A leucine sits among lysines and arginines on one helix of the target, a putative viral GIY-YIG endonuclease, offering a hydrophobic foothold on a positively charged surface. The starting binder was an acidic, helical protein of 76 residues.

Target sequence: MSTKAQYSVYCLKRVDIDGHAANRRKTYVGCTNNLKKRLREHNGEITGGAKSTRGGSWKFMFYVTGFPSRETALSCEKRFHLLRTRDRARGLVTVLSKDRWPRSRGKADIIPSDFDLVLYCNAKDFEGLEIPPYVTVHDLALK

Starting binder: MSKDEVIELAAKEYLRILEENGVEEDDEENIYEYAEQTAKNYQLFVSDTGEELDEDELQDFAVDILEDAEEILAQQ

Computed backbone of the complex, before any changes:
Amino acid sequence: MSTKAQYSVYCLKRVDIDGHAANRRKTYVGCTNNLKKRLREHNGEITGGAKSTRGGSWKFMFYVTGFPSRETALSCEKRFHLLRTRDRARGLVTVLSKDRWPRSRGKADIIPSDFDLVLYCNAKDFEGLEIPPYVTVHDLALK
Amino acid sequence: MSKDEVIELAAKEYLRILEENGVEEDDEENIYEYAEQTAKNYQLFVSDTGEELDEDELQDFAVDILEDAEEILAQQ
Repeated sequence: MSTKAQYSVYCLKRVDIDGHAANRRKTYVGCTNNLKKRLREHNGEITGGAKSTRGGSWKFMFYVTGFPSRETALSCEKRFHLLRTRDRARGLVTVLSKDRWPRSRGKADIIPSDFDLVLYCNAKDFEGLEIPPYVTVHDLALK
Repeated sequence: MSKDEVIELAAKEYLRILEENGVEEDDEENIYEYAEQTAKNYQLFVSDTGEELDEDELQDFAVDILEDAEEILAQQ
């Protein structure tokens, strides 16, 4: 029996444009408890996508599974968004390398190294980056 | 004013700014842009040194604002 839902933080890449349009969004970061359904939503196959992904075709660039709650995944996603870098792999490593993610209202800090996080990616996209040792790395399974 | 009280004030202002600008929940660029801007506008009220927050501190404060705004909305 599964005792808890797992949440994922993911990054999509746009695949329906051959070159780079300087003013077009090429990636999208989000979180979900159902990666396959969320991808279909972003691709417009079912309702529920996002404003910034409408009209595009998207595949996973990478995703991280193993967040024990929505709150922990959202903390990661928010920090990822606030980095304002277009180098998404480096941004992810930056967030996962922090010792703690502080919370408001006196709540205990989130300690990401306490989680059994699994990064699914193409190794080429993370070349030269030091993925924190507590993170397990696998080849990308969902595209 | 305590840091928690400043965070709550900033979160309410952030929500007001989103409403005034018609920012919908799926408009992630503006959601995070306004959160960062609100954090910058309030940063001296939470600064331990009286100086502007560094990048990591500012990020943490922006996350506090986002989290508090979500709690405010959940109570409506």

All structures and effects on binding below are a model's predictions, presumably reasonable but never measured. Substituted residues always belong to the binder, and the residues they contact belong to the target.

## Round 1: positions 66 and 68

L66->Y and D68->N replaced a leucine resting against K78 and an aspartate salt-bridged to R105. The pair was computed to be highly unfavorable, and no reliable pose emerged. Extra bulk beside K78 or the missing negative charge could have been responsible.

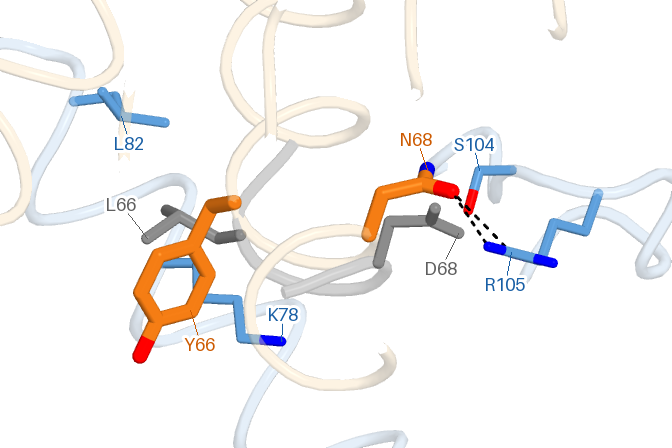
L66->Y and D68->N near K78 and R105, with old side chains in gray, new ones in orange and target residues in blue. In every panel, a dashed line is a polar contact in that particular model; only those that persist from model to model count as bonds in the text.

## Round 2: positions 8 and 29

E8->Y changed a helix 1 residue that grazed R105, while E29->V removed a salt bridge to R25. Predicted affinity rose, and this became the running best.

Both new side chains only brushed those arginines. Binder D4 gained hydrogen bonds and packing with R105, while binder D26 and D27 lost salt bridges to R54 and K51. These mixed changes did not clearly explain the gain.

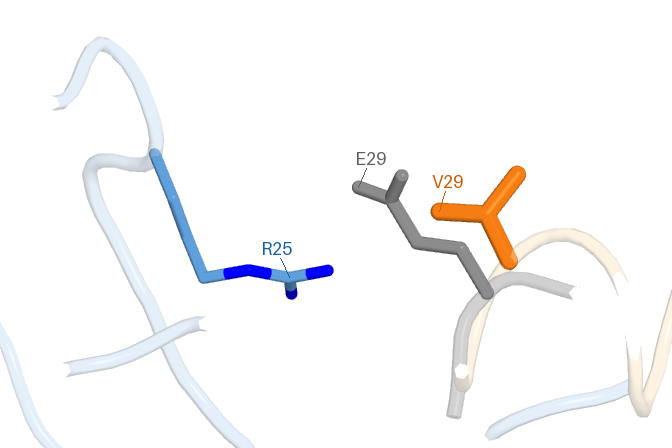
E29->V beside target R25.

## Round 3: positions 32 and 40

Y32->F removed the hydroxyl from a helix 2 tyrosine packed against K78, H81 and L82. K40->R changed a residue with no lasting contact. The variant scored far below the running best and could not be placed confidently. The hydroxyl may have mattered, or the arginine may have been unwelcome near a positive surface.

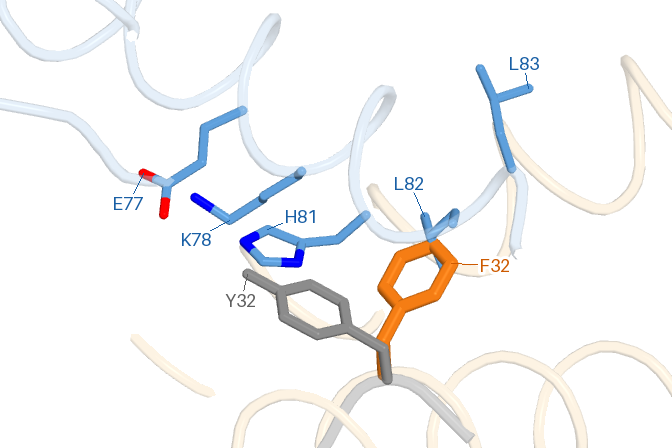
Y32->F, overlaid on the earlier pose, with target K78, H81 and L82.

## Round 4: positions 32, 56 and 60

Y32->Q replaced the same ring. In helix 3, D56->K reversed a charge paired with K98, and D60->V removed an aspartate that paired with R79 and leaned on P102. By the model, binding became much less likely.

The binder shifted. Q32 lay against L82 and R84, K56 found no stable partner, and V60 touched P102, R103 and S104. Giving up both the ring and the salt bridges probably cost more than these contacts returned.

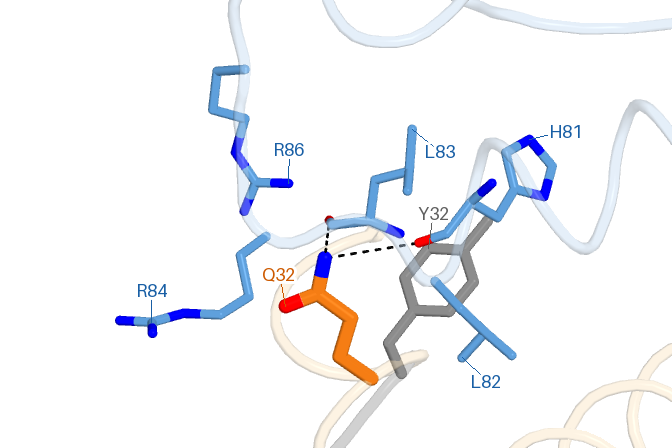
Y32->Q near target L82 and R84, with the old binder overlaid on the new pose.

## Round 5: positions 29, 33 and 59

V29->E restored the original glutamate where valine had grazed R25, and E33->K changed a residue without a steady partner. Q59->I replaced a glutamine that lay against R79 and L82 and hydrogen-bonded to K98 and the R79 backbone. The combination was predicted to be helpful and became the running best, with Y8 carried along.

I59 packed against R79, L82 and L83, whereas E29 and K33 made no persistent contact. Binder D64 and E67 gained hydrogen bonds to S104, and binder D4 let go of R105. A hydrophobic side chain meeting the target's leucines was a plausible reason for the gain, although it was never tested alone.

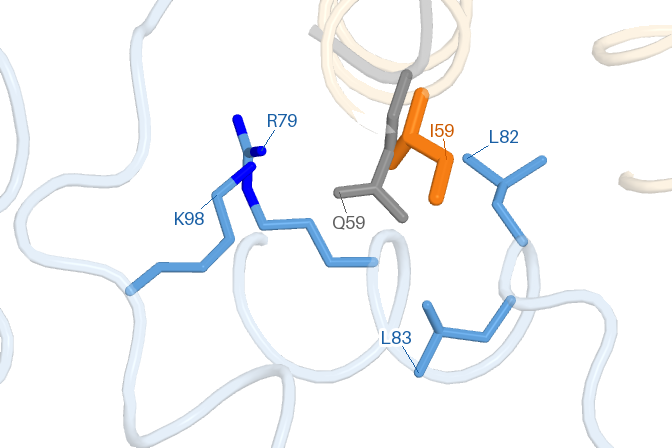
Q59->I among target R79, L82, L83 and K98.

## Round 6: positions 62 and 67

A62->P altered an alanine tucked against L82, and E67->R replaced a glutamate hydrogen-bonded to S104. Predicted affinity fell steeply.

The binder took a different pose, with P62 barely reaching K78. R67 paired with the target's E71 but also approached the like-charged K107. Proline lacks the backbone NH that a helix needs, so distortion of helix 3 may have added to the repulsion.

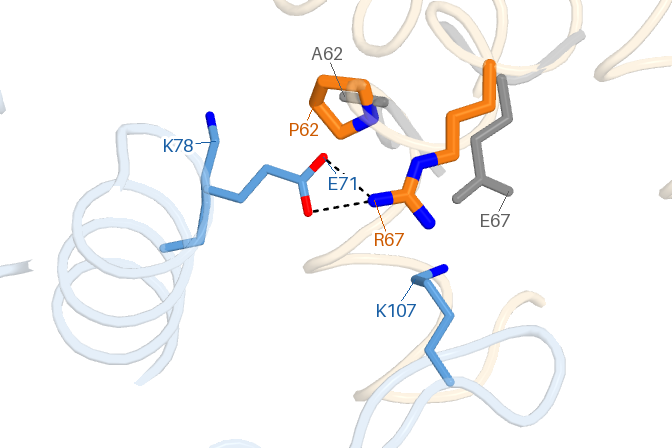
E67->R and A62->P with target E71, K78 and K107, the old binder overlaid on the new pose.

## Round 7: positions 60 and 63

D60->Y put a ring in place of R79's salt-bridge partner, and V63->A trimmed a valine nestled against K78 and R79. This was predicted to be very harmful, and the model found no convincing pose. Both substitutions plausibly loosened the hold on R79, one through charge and the other through packing.

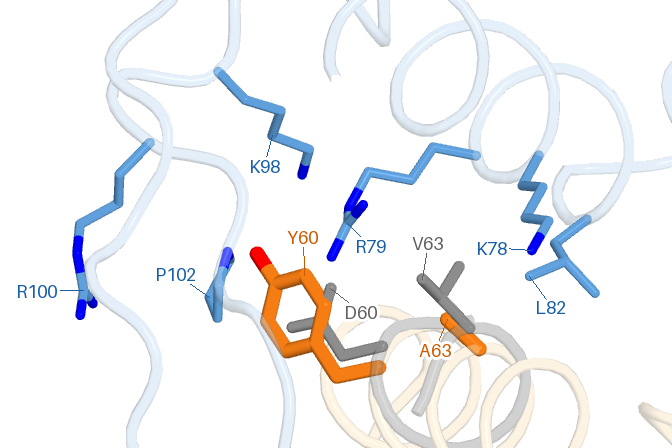
D60->Y and V63->A near target K78, R79 and P102.

## Round 8: positions 26, 32 and 68

D26->E lengthened a loop residue that paired with R54 and shared a backbone hydrogen bond with K51. Y32->N replaced the ring against K78, H81 and L82, and D68->E lengthened an aspartate engaging S104 and R105. The design scored far below the running best.

E26 only skimmed its partners, N32 packed against H81 alone, and E68 kept just the R105 salt bridge. Charge was preserved, so poorer fit seemed the likelier cause.

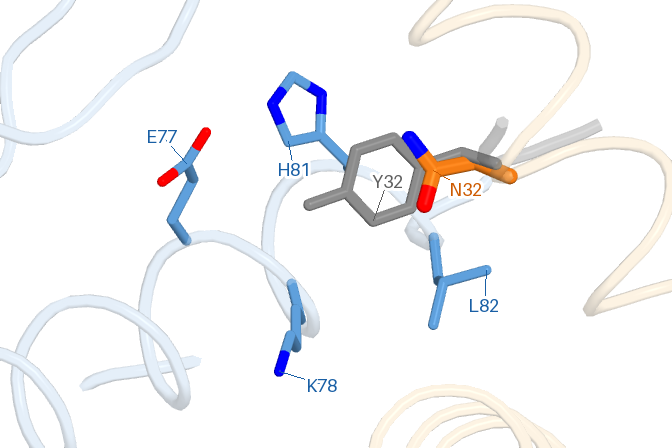
Y32->N beside target K78, H81 and L82.

## Round 9: positions 32 and 55

Y32->E exchanged the packed ring for an acid, while E55->T changed a residue in faint contact with L83 and R84. The result was computed to be strongly unfavorable, with no trustworthy pose. Even on this positive target, a carboxylate was probably a poor match for H81 and L82.

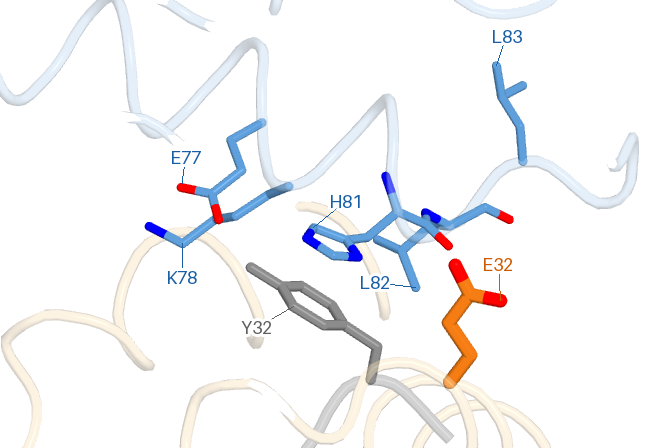
Y32->E, overlaid on the earlier pose, near target K78, H81 and L82.

## Round 10: positions 32, 66 and 67

Y32->H offered K78, H81 and L82 a smaller ring. L66->Q made a packing partner of K78 polar, and E67->Y replaced a hydrogen-bond partner of S104. The model judged this variant far less likely to bind.

In a shifted pose, H32 packed only on H81, Q66 grazed K78 and L82, and Y67 settled against K78. Binder D68 also lost its hydrogen bond to S104. Both the helix packing and the grip on the loop appeared to suffer.

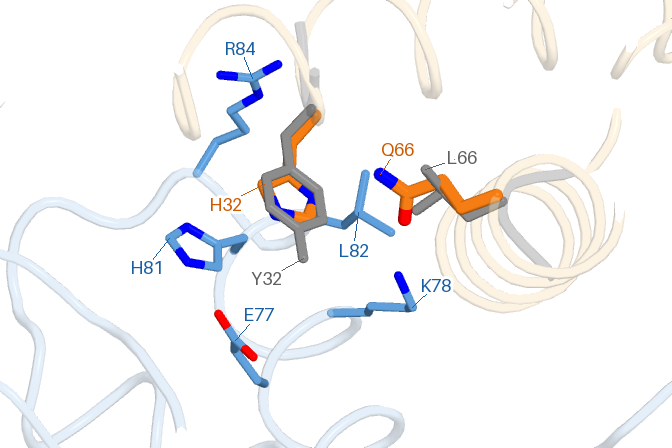
Y32->H and L66->Q near target K78, H81 and L82.

## Round 11: positions 63 and 67

V63->W enlarged the valine against K78 and R79, and E67->D shortened the glutamate reaching S104. Predicted affinity dropped sharply, and the binder's placement became uncertain. Tryptophan may have been too large for the space, or aspartate too short to reach.

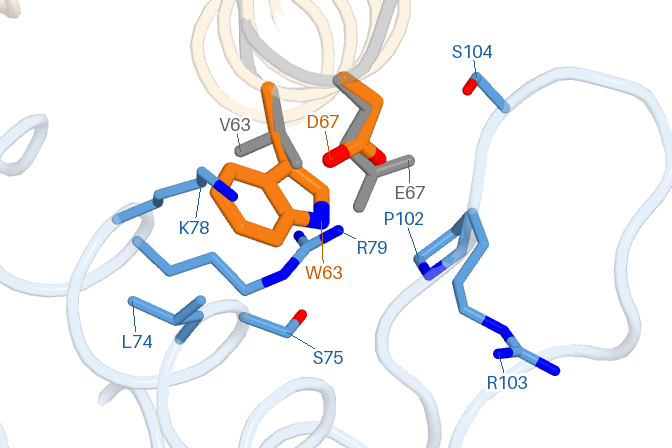
V63->W and E67->D, overlaid on the earlier pose, with target K78, R79 and S104.

## Round 12: positions 59 and 67

I59->V took one carbon from the side chain against R79, L82 and L83, while E67->V removed the group that bonded to S104. Together they were predicted to be very harmful.

The pose moved, leaving V59 scarcely in contact with L82 and V67 without a steady partner. Binder Y32 lost K78 as well. Valine apparently lacked the reach for one job and the polarity for the other.

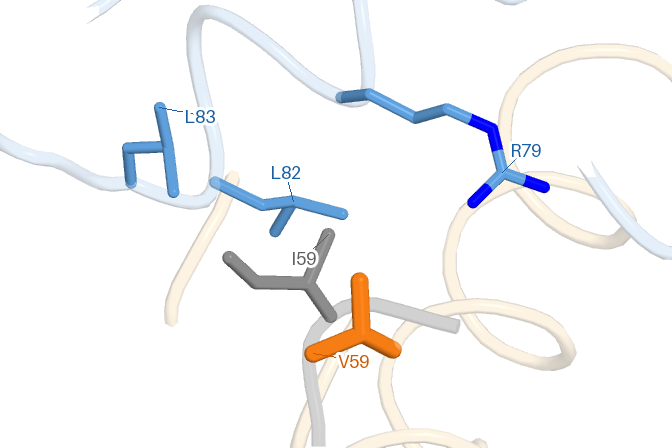
I59->V beside target R79, L82 and L83.

## Round 13: positions 64 and 68

D64->S shortened a residue hydrogen-bonded to the S104 backbone, and D68->E extended the one touching S104 and R105. The pair was predicted to be harmless but no improvement, so the running best stayed.

S64 hardly touched S104, while E68 retained the R105 salt bridge. This suggested that the lost hydrogen bonds were dispensable here, and that E68 had not been the main problem in round 8.

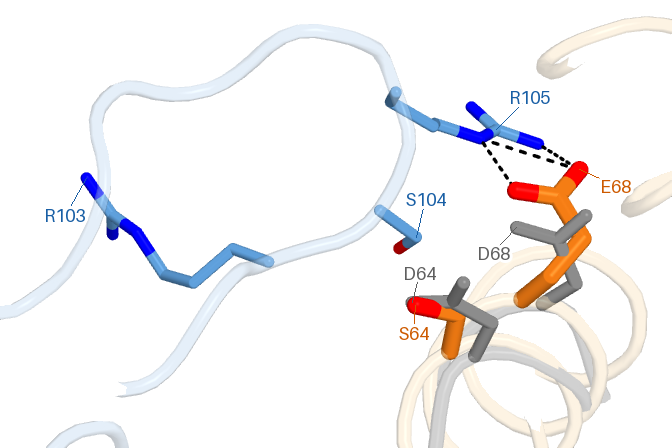
D68->E and D64->S beside target S104 and R105.

## Round 14: positions 64, 66 and 68

D64->R and D68->Y replaced the aspartates facing S104 and R105, and L66->E put an acid where leucine had rested on K78. The variant scored below the running best.

R64 lay against P102 and R103 and bonded to the R103 backbone, E66 paired with K78, and Y68 packed on R105. These contacts perhaps only partly offset the loss of D68's salt bridge and of a hydrogen bond from binder E67 to S104.

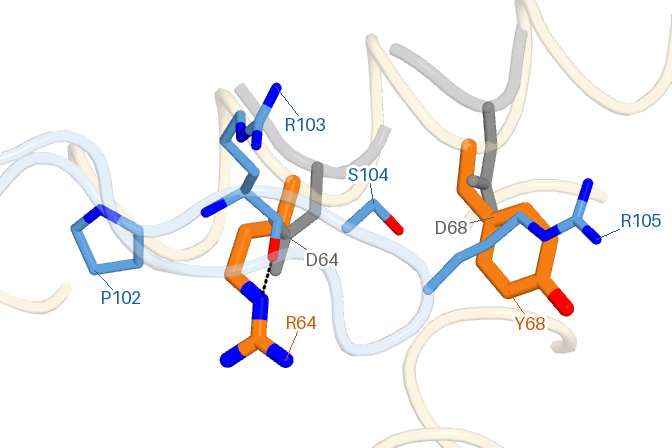
D64->R and D68->Y along target P102, R103, S104 and R105.

## Round 15: positions 32 and 68

Y32->L placed an aliphatic side chain where the ring met K78, H81 and L82, and D68->Y again replaced the acid paired with R105. This combination was computed to be very unfavorable.

L32 kept H81 and L82 but missed K78, and Y68 packed on R105. Binder D64 and E67 lost their bonds to the S104 backbone. Since Y68 had appeared in the milder decline of round 14, hydrophobicity alone was probably insufficient at position 32.

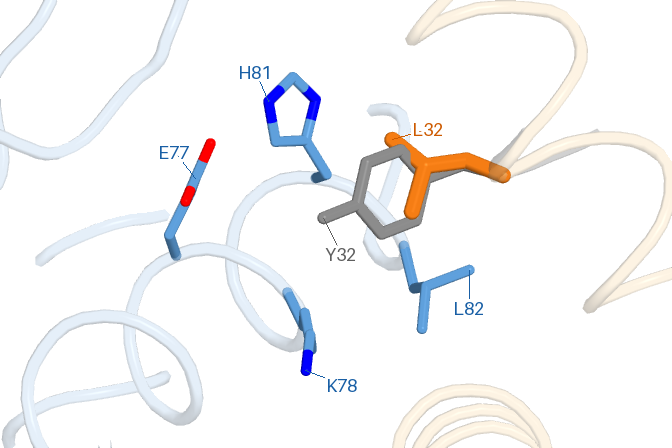
Y32->L near target K78, H81 and L82.

## Round 16: positions 60, 66 and 67

D60->E lengthened R79's partner, L66->I reshaped the side chain against K78, and E67->R reversed the charge facing S104. By the model, binding was far less likely, and no dependable pose remained. Arginine may again have been repelled by the basic loop, though either subtler substitution could have contributed.

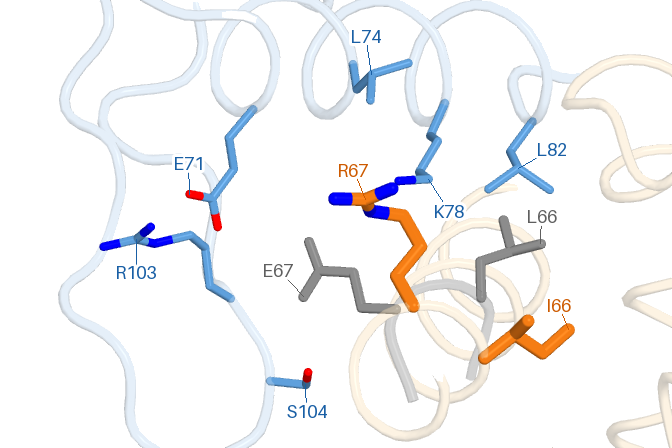
E67->R and L66->I, overlaid on the earlier pose, with target K78, R103 and S104.

## Round 17: positions 55 and 66

E55->K reversed a charge at the fringe of L83 and R84, and L66->I replaced the leucine on K78. Predicted affinity fell a long way.

Neither new residue held a contact in the shifted pose, and binder D64 and E67 lost their hydrogen bonds to S104. Lysine near R84, or isoleucine's branching close to the backbone, may have displaced helix 3.

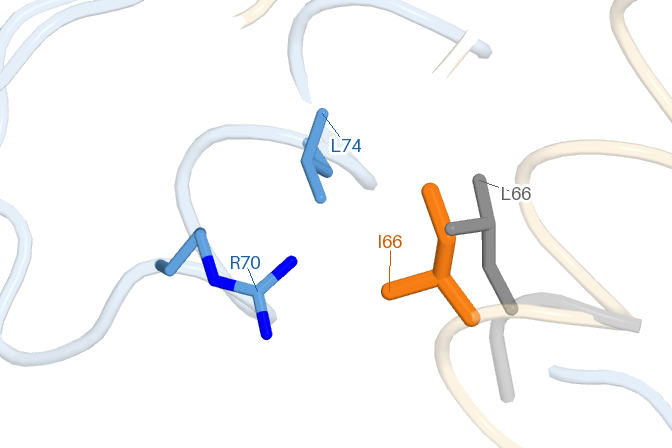
L66->I with target R70 and L74, the old binder overlaid on the new pose.

## What the target wants

The best design came from round 5 and carried E8->Y, E33->K and Q59->I. It scored far above the start, with a confidently modelled interface.

Final binder: MSKDEVIYLAAKEYLRILEENGVEEDDEENIYKYAEQTAKNYQLFVSDTGEELDEDELIDFAVDILEDAEEILAQQ

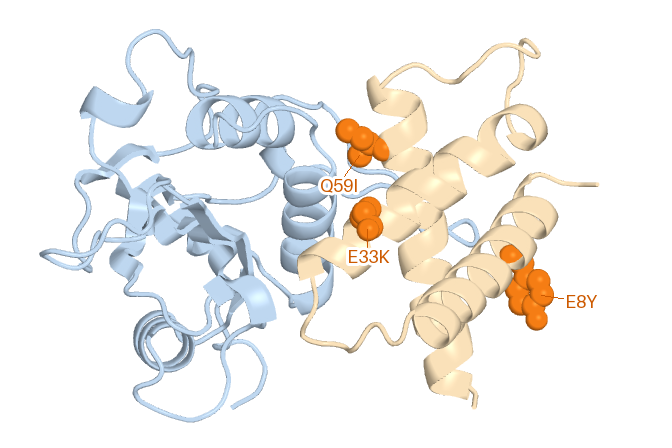
The final complex, with the target in pale blue, the binder in pale orange and side chains that differ from the start as orange spheres.

The predictions favored close packing against the target's K78, R79, H81, L82 and L83. On the binder, that meant tyrosine at 32, isoleucine at 59, alanine at 62, valine at 63 and leucine at 66. Every variant that replaced Y32 scored far lower, although each carried other substitutions too.

Around this core, the model favored acidic binder residues: D60 for R79, E70 for K78, E67 for S104, aspartate or glutamate at 68 for R105, and D26 and D27 for R54 and K51. Binder position 64 appeared more forgiving, accepting serine.

The predictions argued against resizing the core side chains, putting proline in helix 3, or placing positive charge at binder positions 55, 56 and 67. Because substitutions always came in groups, these preferences remain inferences about each position.